# Side-chain preferences of a nanobody designed against a YCII-related domain-containing protein

The target was a YCII-related domain-containing protein: MKEFALIFRLKDISDFKPSPEQMQERMNWLGGIAAQNKIVDKGNTLLPSPESAKTIQPNNVVTDGPYTEIKEFISGYLVVKAENIEEAVEMAKGNPIFDQVGGSIEVREVLKRD

The starting binder was a nanobody (VHH), numbered sequentially along its chain: QVQLVESGGGLVQPGGSLRLSCAASGFTFGYYLDNWVRQPPGKGLEWVSAISWSDGTTYYADSVEGRFTIIRDNDKKMVYLQMTSLKTEDTAVYYCARVSIYDLFIGLLWDDPEGQGTQVTVSS

A model of the two together, with the target as the first chain:
Amino acid sequence: MKEFALIFRLKDISDFKPSPEQMQERMNWLGGIAAQNKIVDKGNTLLPSPESAKTIQPNNVVTDGPYTEIKEFISGYLVVKAENIEEAVEMAKGNPIFDQVGGSIEVREVLKRD
Amino acid sequence: QVQLVESGGGLVQPGGSLRLSCAASGFTFGYYLDNWVRQPPGKGLEWVSAISWSDGTTYYADSVEGRFTIIRDNDKKMVYLQMTSLKTEDTAVYYCARVSIYDLFIGLLWDDPEGQGTQVTVSS
């Protein structure tokens, strides 16, 4: 099997209030992948505050906060295994991020070293 | 860094009551919800209840609504789960979980509770 990073990006979540159904859906999504033994790395949530993130660029430029180009920031990641990128995309589509805020999941194949 | 300590579990008969406690120290950036989750024997994690940091709104899973009450005591830095009318299917290890708003979109916190949990056993 191949390994794929799922990279989560968010825009604005200030008005988000999850229902009980949505909380269970989130647990079911991750639990379903784990039950298939397809979690490679459970990943982490990444904090976006100016105190918790810095961006370093050429000429000794350091700015507060995460790198942003399109009003989005990386909010977290995990790594799954799947037969191909099409399967990894179908796994990612089950995540409830798409119902609520203008976020995204980027699917990237992990380079395996032999 | 946040440390969460669950307590108050035990053995009770069906129809009985228990009050679980969760002590939290430290700070979580973007803190949004305090939650109770449980793991029944041989099963995955099941979400039970939550209380919103900002406005105190409470949430319950259908299986416990009307029987369980989540309570926050800001002075003591405690969250409680008052359980009544307990059933054998409520038997589980109960964990509390403090959730950042950012965690809610990827679901990672629910699969890896931080504490040891507290065992609740409902049996005749």

All structures and outcomes described here were computed predictions, and none was measured in an assay.

1. The first design carried the swap Y102K. In the starting binder, which served as the parent, Y102 lay against L10, I13, P48 and F73 of the target. Predicted binding was weaker, and the swap was dropped. The variant could not be placed on the target with confidence, so its contacts were unknown, but a charged amine was probably a poor match for such nonpolar surroundings.

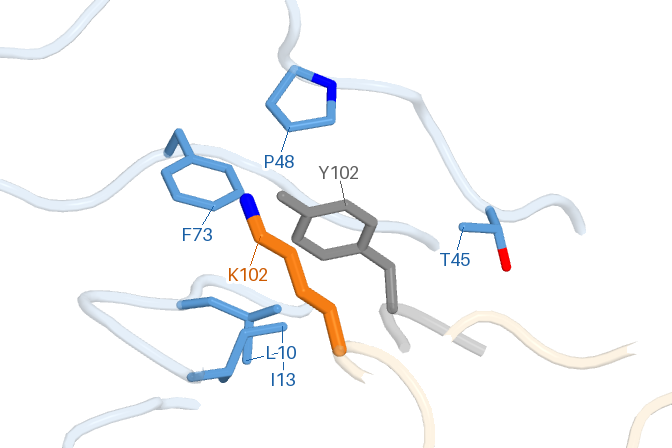
Y102K laid onto the parent's pose near target L10, I13, T45, P48 and F73, with the old side chain gray, the new one orange and target residues blue. Each close-up shows one of several predicted models, with close polar atoms joined by dashes; the text follows the consensus of the predictions, so the two can differ.

2. The swap I106Q replaced an isoleucine that rested on the target's strand residues F8 and T45. Predicted binding was essentially unchanged, and the parent was retained. Glutamine still touched F8, reached target G76, and formed hydrogen bonds to T45 and the backbone of target N44. Those bonds may have roughly repaid the cost of taking an amide out of water.

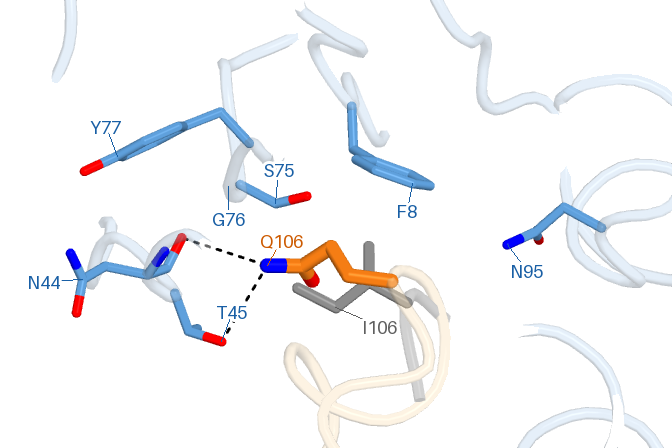
I106Q among target residues including F8, N44, T45 and G76.

3. Y32F removed the hydroxyl from a tyrosine that contacted target P18 and hydrogen-bonded to the backbone of target F16. The design was predicted to bind about as tightly as the parent and was not carried forward. Phenylalanine made no consistent contact with the target, which suggested that the tyrosine's interactions had contributed little.

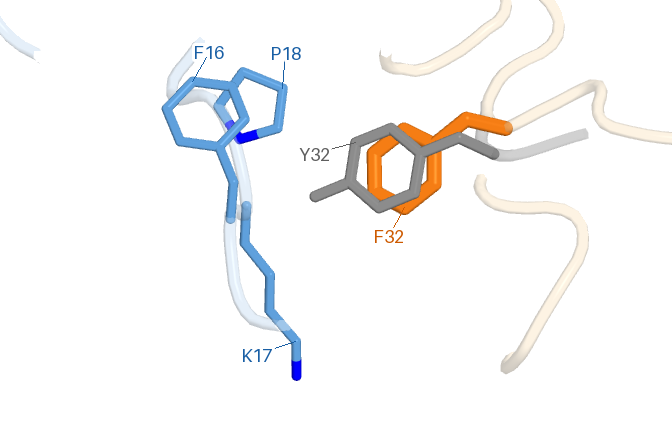
Y32F beside target F16, K17 and P18.

4. In D111V, valine replaced an aspartate that lay against L30 on a target helix. The swap was predicted to improve binding, and this design became the parent. V111 only grazed target M27, but other contacts rearranged. The backbone of binder L45 gained a hydrogen bond to target Q24, and binder Y102 and I106 reached target L47 and S75, respectively, while binder F29 and I101 lost contacts. The benefit may have come from removing a charge beside a nonpolar surface, or from the accompanying adjustments.

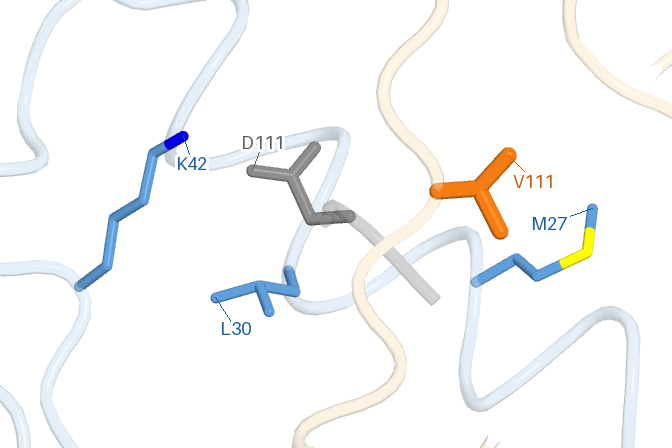
D111V with target M27, L30 and K42.

5. G107N added a side chain where glycine had only brushed target R26, W29, N95 and P96. The design was predicted to bind more weakly and was set aside. The binder shifted on the target, leaving asparagine in faint contact with target K42, N44 and T45, and binder I106 lost its contact with T45. The original arrangement probably lacked room for a side chain, or required a backbone shape that glycine adopts most easily.

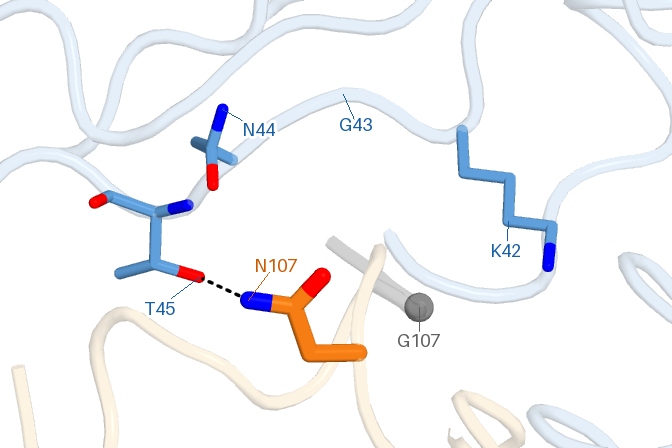
G107N near target K42, G43, N44 and T45, with the parent laid onto the new pose.

6. The swap F105H exchanged one ring for another at a position bordered by target L10, I13 and F16. Predicted binding was stronger, so H105 joined V111 in the parent. Histidine preserved those contacts and added a hydrogen bond to the backbone of target S14. The site appeared to suit a flat ring that could cover nonpolar side chains while offering a nitrogen to a nearby polar group.

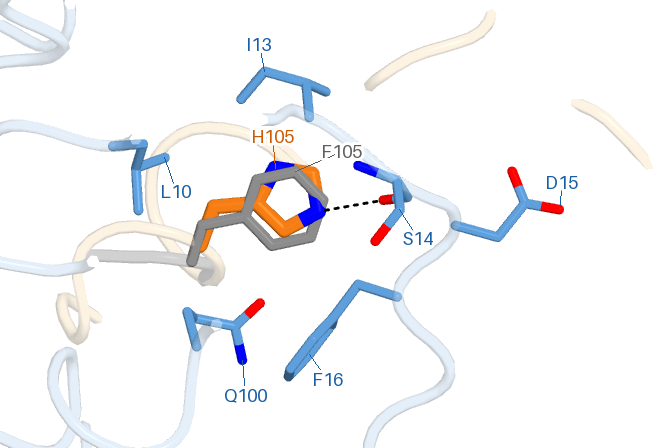
F105H among target residues including L10, I13, S14 and F16.

7. N35V altered a binder residue that had only marginal contact with target M23. The swap was expected to reduce affinity, and asparagine was kept. Valine touched M23 just as lightly, while binder L104 gained a contact with target P18. These contacts did not explain the result.

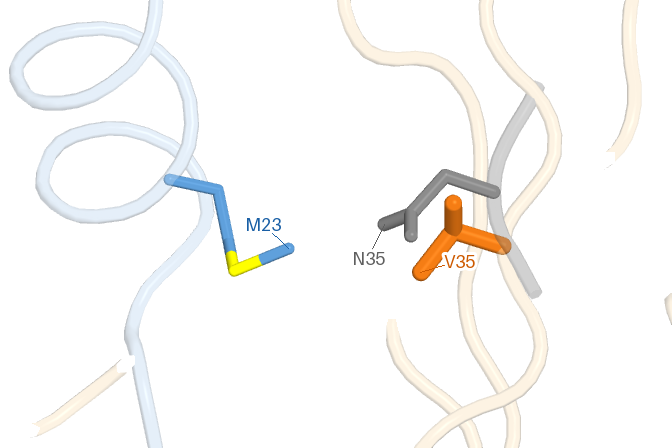
N35V near target M23.

8. Y102L put leucine in place of a tyrosine that now lay against target I13, L47 and P48. Expected affinity stayed about level, and the parent stood. Leucine held the same partners and also reached target T45. Taken with the lysine variant, this suggested that position 102 needed nonpolar bulk, with no particular requirement for a ring or a hydroxyl.

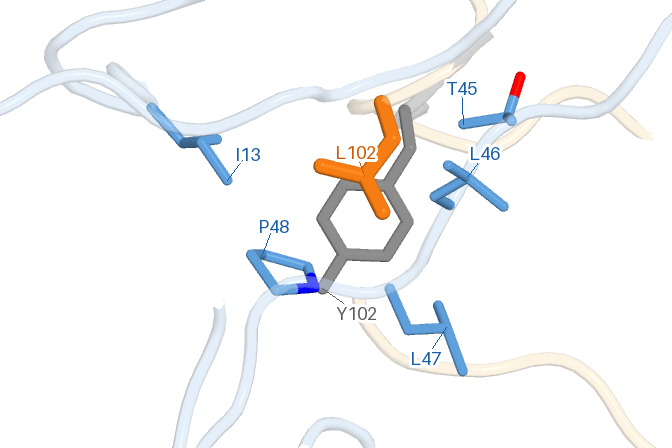
Y102L with target I13, T45, L46, L47 and P48.

9. I106A shortened a side chain that spanned target F8, T45, S75 and I97. The swap was predicted to impair binding and was not kept. Of those partners, alanine retained only S75, although binder L108 gained a contact with target G76. A methyl group probably left empty a space that either isoleucine or glutamine could fill.

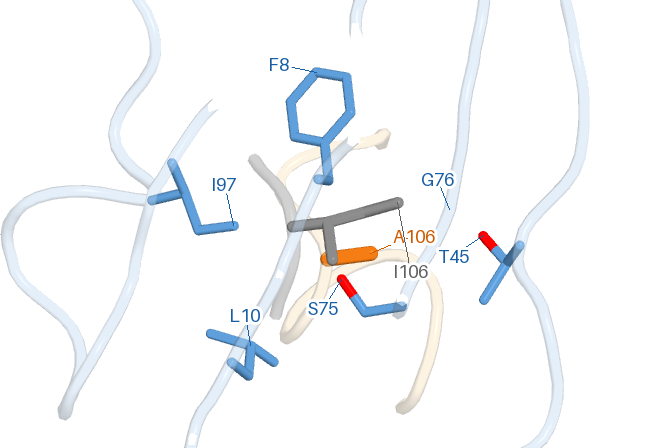
I106A among target residues including F8, T45, S75 and I97.

10. The swap L104M changed a leucine that nestled against target F16, M23 and R26 and hydrogen-bonded to R26 through its own backbone. Predicted binding was weaker than for the parent, which was retained. Methionine kept the backbone bond and the contacts with F16 and M23, but traded packing against R26 for target P18. Leucine's compact, branched shape may have fitted here better than a longer, more flexible chain.

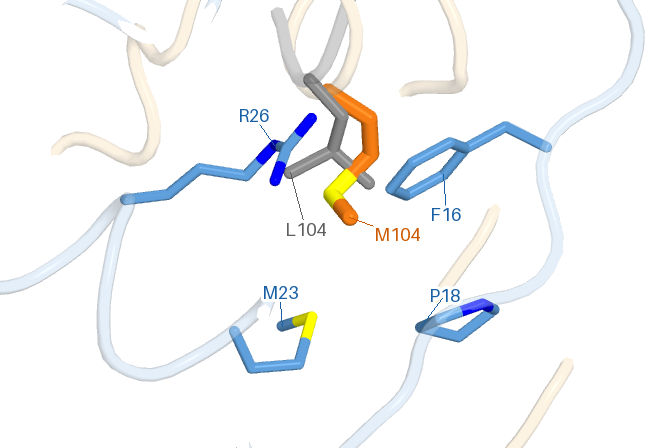
L104M with target F16, P18, M23 and R26.

11. G107E introduced glutamate at the glycine that skirted target R26, W29, N95 and P96. This design was predicted to bind far more weakly and was discarded. The binder again shifted, with glutamate only skimming target G43, N44 and T45. Binder H105 lost its bond to target S14, and binder I106 parted from target T45 and S75. As with asparagine, the likely difficulty was accommodating a side chain at all, perhaps compounded here by charge.

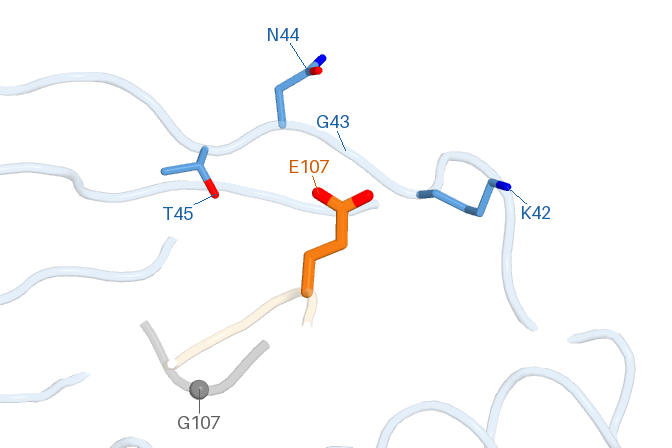
G107E near target K42, G43, N44 and T45, with the parent laid onto the new pose.

12. L109M replaced a leucine lying along the helical face formed by target M23, R26 and M27. The swap was expected to enhance affinity and was carried forward with H105 and V111. Methionine touched the same residues, but binder I101 gained target P18 and binder W110 gained target L78. Binder H105 also switched its hydrogen bond from target S14 to Q100. The longer, unbranched chain may have let the surrounding loop settle more favorably, although its own partners offered no direct explanation.

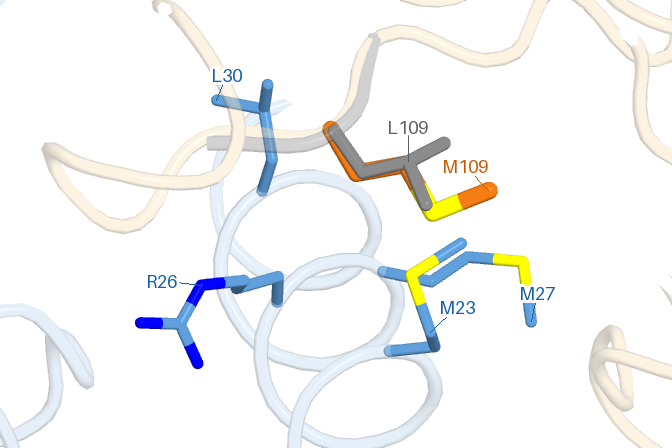
L109M with target M23, R26, M27 and L30.

13. M109V placed valine at the same position, where methionine met target M23, R26 and M27. Predicted binding was much weaker, and methionine stayed. Valine kept R26 and M27 but no longer reached M23. Nearby, binder L108 lost contact with target W29, and the backbone hydrogen bond to target N95 passed from binder G107 to I106. Valine was probably too short to span a surface that both leucine and methionine had covered.

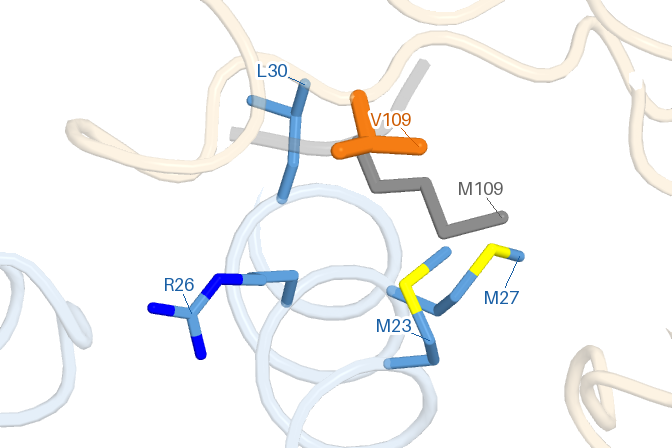
M109V with target M23, R26, M27 and L30.

14. In G107S, serine replaced the glycine, whose backbone hydrogen-bonded to target N95 in the current parent. The swap was predicted to impair binding severely and was rejected. Serine pressed against target R26 and W29, and the bond from this position to N95 disappeared, as did that between binder H105 and target Q100. Even a small side chain thus seemed to disturb the loop's fit, despite making contacts of its own.

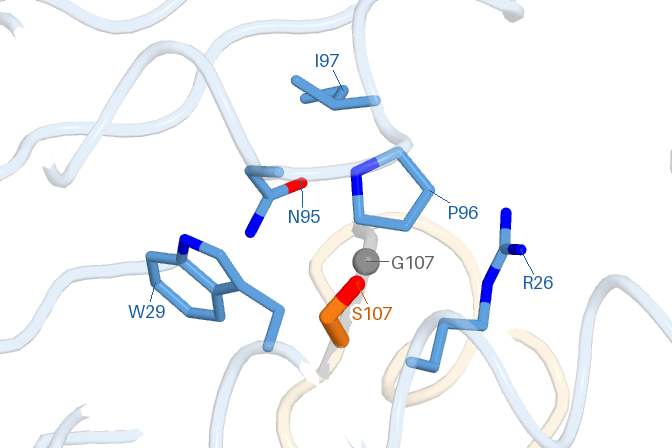
G107S among target R26, W29, N95, P96 and I97.

15. W110N substituted a small amide for a tryptophan that covered target L30, K42 and L78. Little change in affinity was predicted, and the parent remained in place. Asparagine kept only the contact with L30. The broader reach of tryptophan apparently added little, a reminder that the size of a side chain need not reflect its contribution.

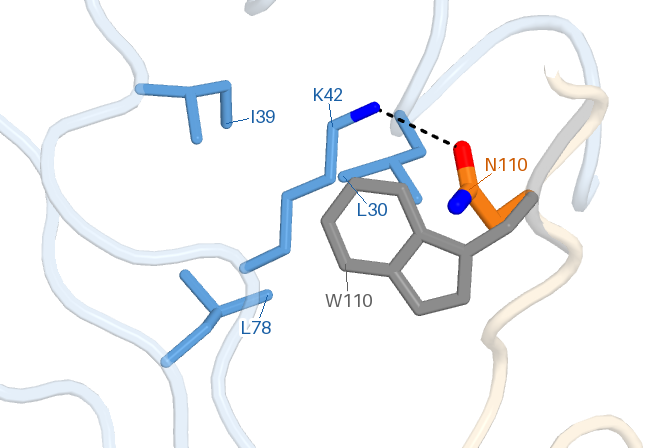
W110N with target L30, I39, K42 and L78.

16. The swap L104F brought an aromatic ring to the site where leucine contacted target F16, M23 and R26. The design was predicted to bind much more weakly, so leucine was kept. Phenylalanine retained those contacts and the backbone bond to R26, and added target P18 and Q22. However, binder I101 lost P18, binder L108 lost target W29, and the bond to target N95 moved from binder G107 to I106. The larger ring may have made room for itself at the expense of the rest of the loop.

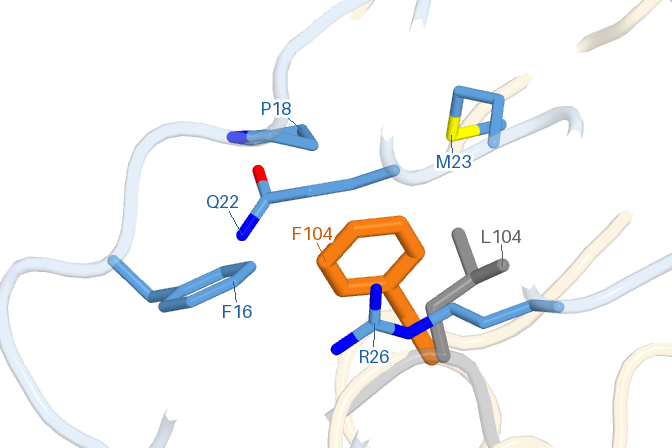
L104F with target F16, P18, Q22, M23 and R26.

17. I106A was made again, now in the parent carrying M109, where isoleucine contacted target F8, L10, T45, S75 and I97. This time the swap was expected to reduce affinity greatly, and it was again dropped. Alanine made only glancing contact with target F8, S75, N95 and I97. Binder H105 lost its bond to target Q100, and binder L108 and W110 both lost target L78. The larger penalty suggested that this parent depended more heavily on a filled site at position 106.

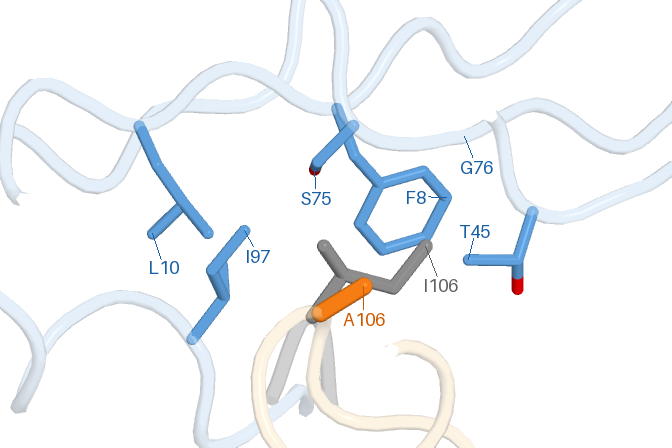
I106A among target F8, L10, T45, S75, G76 and I97.

18. I106S exchanged the same isoleucine, seated among target F8, L10, T45, S75 and I97, for serine. Predicted binding was far weaker, leaving the parent unchanged. Serine hydrogen-bonded to T45 and touched T45 and S75, but fell short of the nonpolar F8, L10 and I97. Since glutamine had been tolerated in an earlier parent, lost volume was a likelier cause than polarity alone.

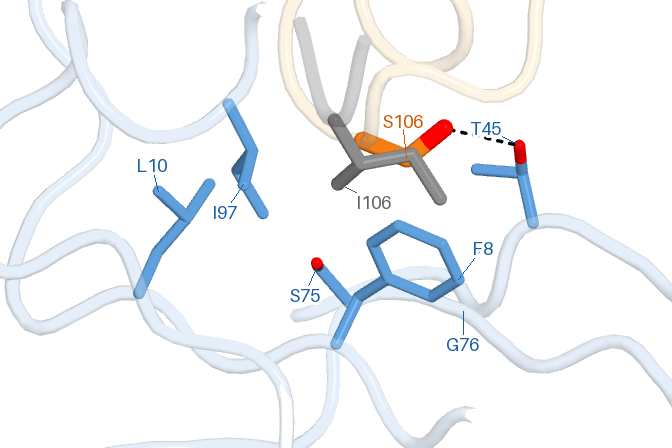
I106S among target F8, L10, T45, S75, G76 and I97.

19. L104E put a carboxylate where leucine lay between target F16, M23 and R26. The swap was predicted to impair binding sharply and was not adopted. Glutamate kept the backbone bond to R26 but packed only against F16, and no salt bridge with the arginine appeared. As with phenylalanine, binder I101 and L108 lost target P18 and W29, respectively. A charged group was probably a poor substitute in a site that favored both the shape and the nonpolar surface of leucine.

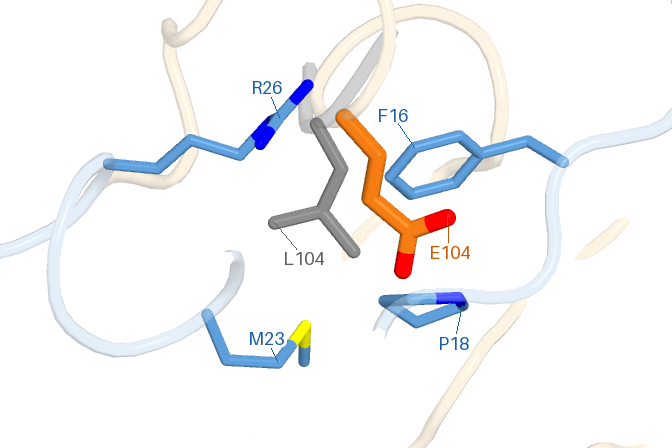
L104E with target F16, P18, M23 and R26.

The best design overall was design 12, which combined D111V, F105H and L109M. Its interface was modelled with confidence, and it was predicted to bind far more tightly than the starting nanobody.

Its sequence was: QVQLVESGGGLVQPGGSLRLSCAASGFTFGYYLDNWVRQPPGKGLEWVSAISWSDGTTYYADSVEGRFTIIRDNDKKMVYLQMTSLKTEDTAVYYCARVSIYDLHIGLMWVDPEGQGTQVTVSS

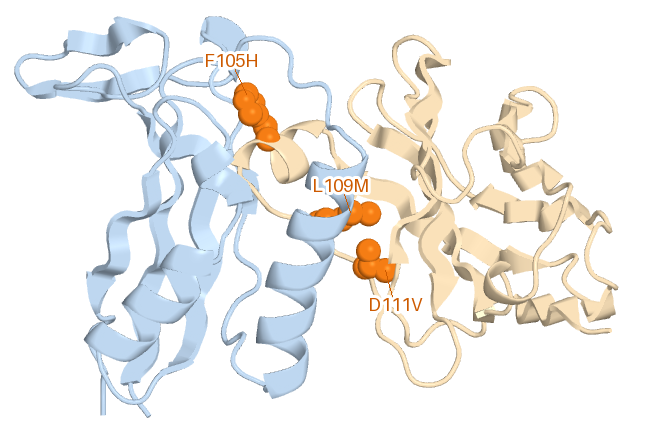
The whole final complex, with the target pale blue, the binder pale orange and the side chains changed by F105H, L109M and D111V as orange spheres.

Taken together, the predictions favored an interface carried by the binder's third hypervariable loop, especially positions 104 to 109. At 104 they preferred leucine against target F16, M23 and R26 over flexible, aromatic or acidic replacements. At 105 they favored histidine, which covered target L10, I13 and F16 while hydrogen-bonding to a polar neighbor. Position 106 appeared to need enough bulk to pack against target F8, as isoleucine and glutamine did. Position 107 was best left as glycine, close to target N95. At 109, methionine suited the target helix at M23, R26 and M27 better than leucine, and far better than valine.

Around this core, the predictions favored tyrosine or leucine over lysine at binder position 102, valine over aspartate at 111, and asparagine over valine at 35. Positions 32 and 110 each tolerated the one swap tried. Binder W47, D103 and L108 also contacted the target but were never varied, so their preferences remained unknown. The changes to avoid, on these predictions, were charge beside the target's nonpolar patches, short side chains at 106 or 109, departures from leucine at 104, and an added side chain at 107.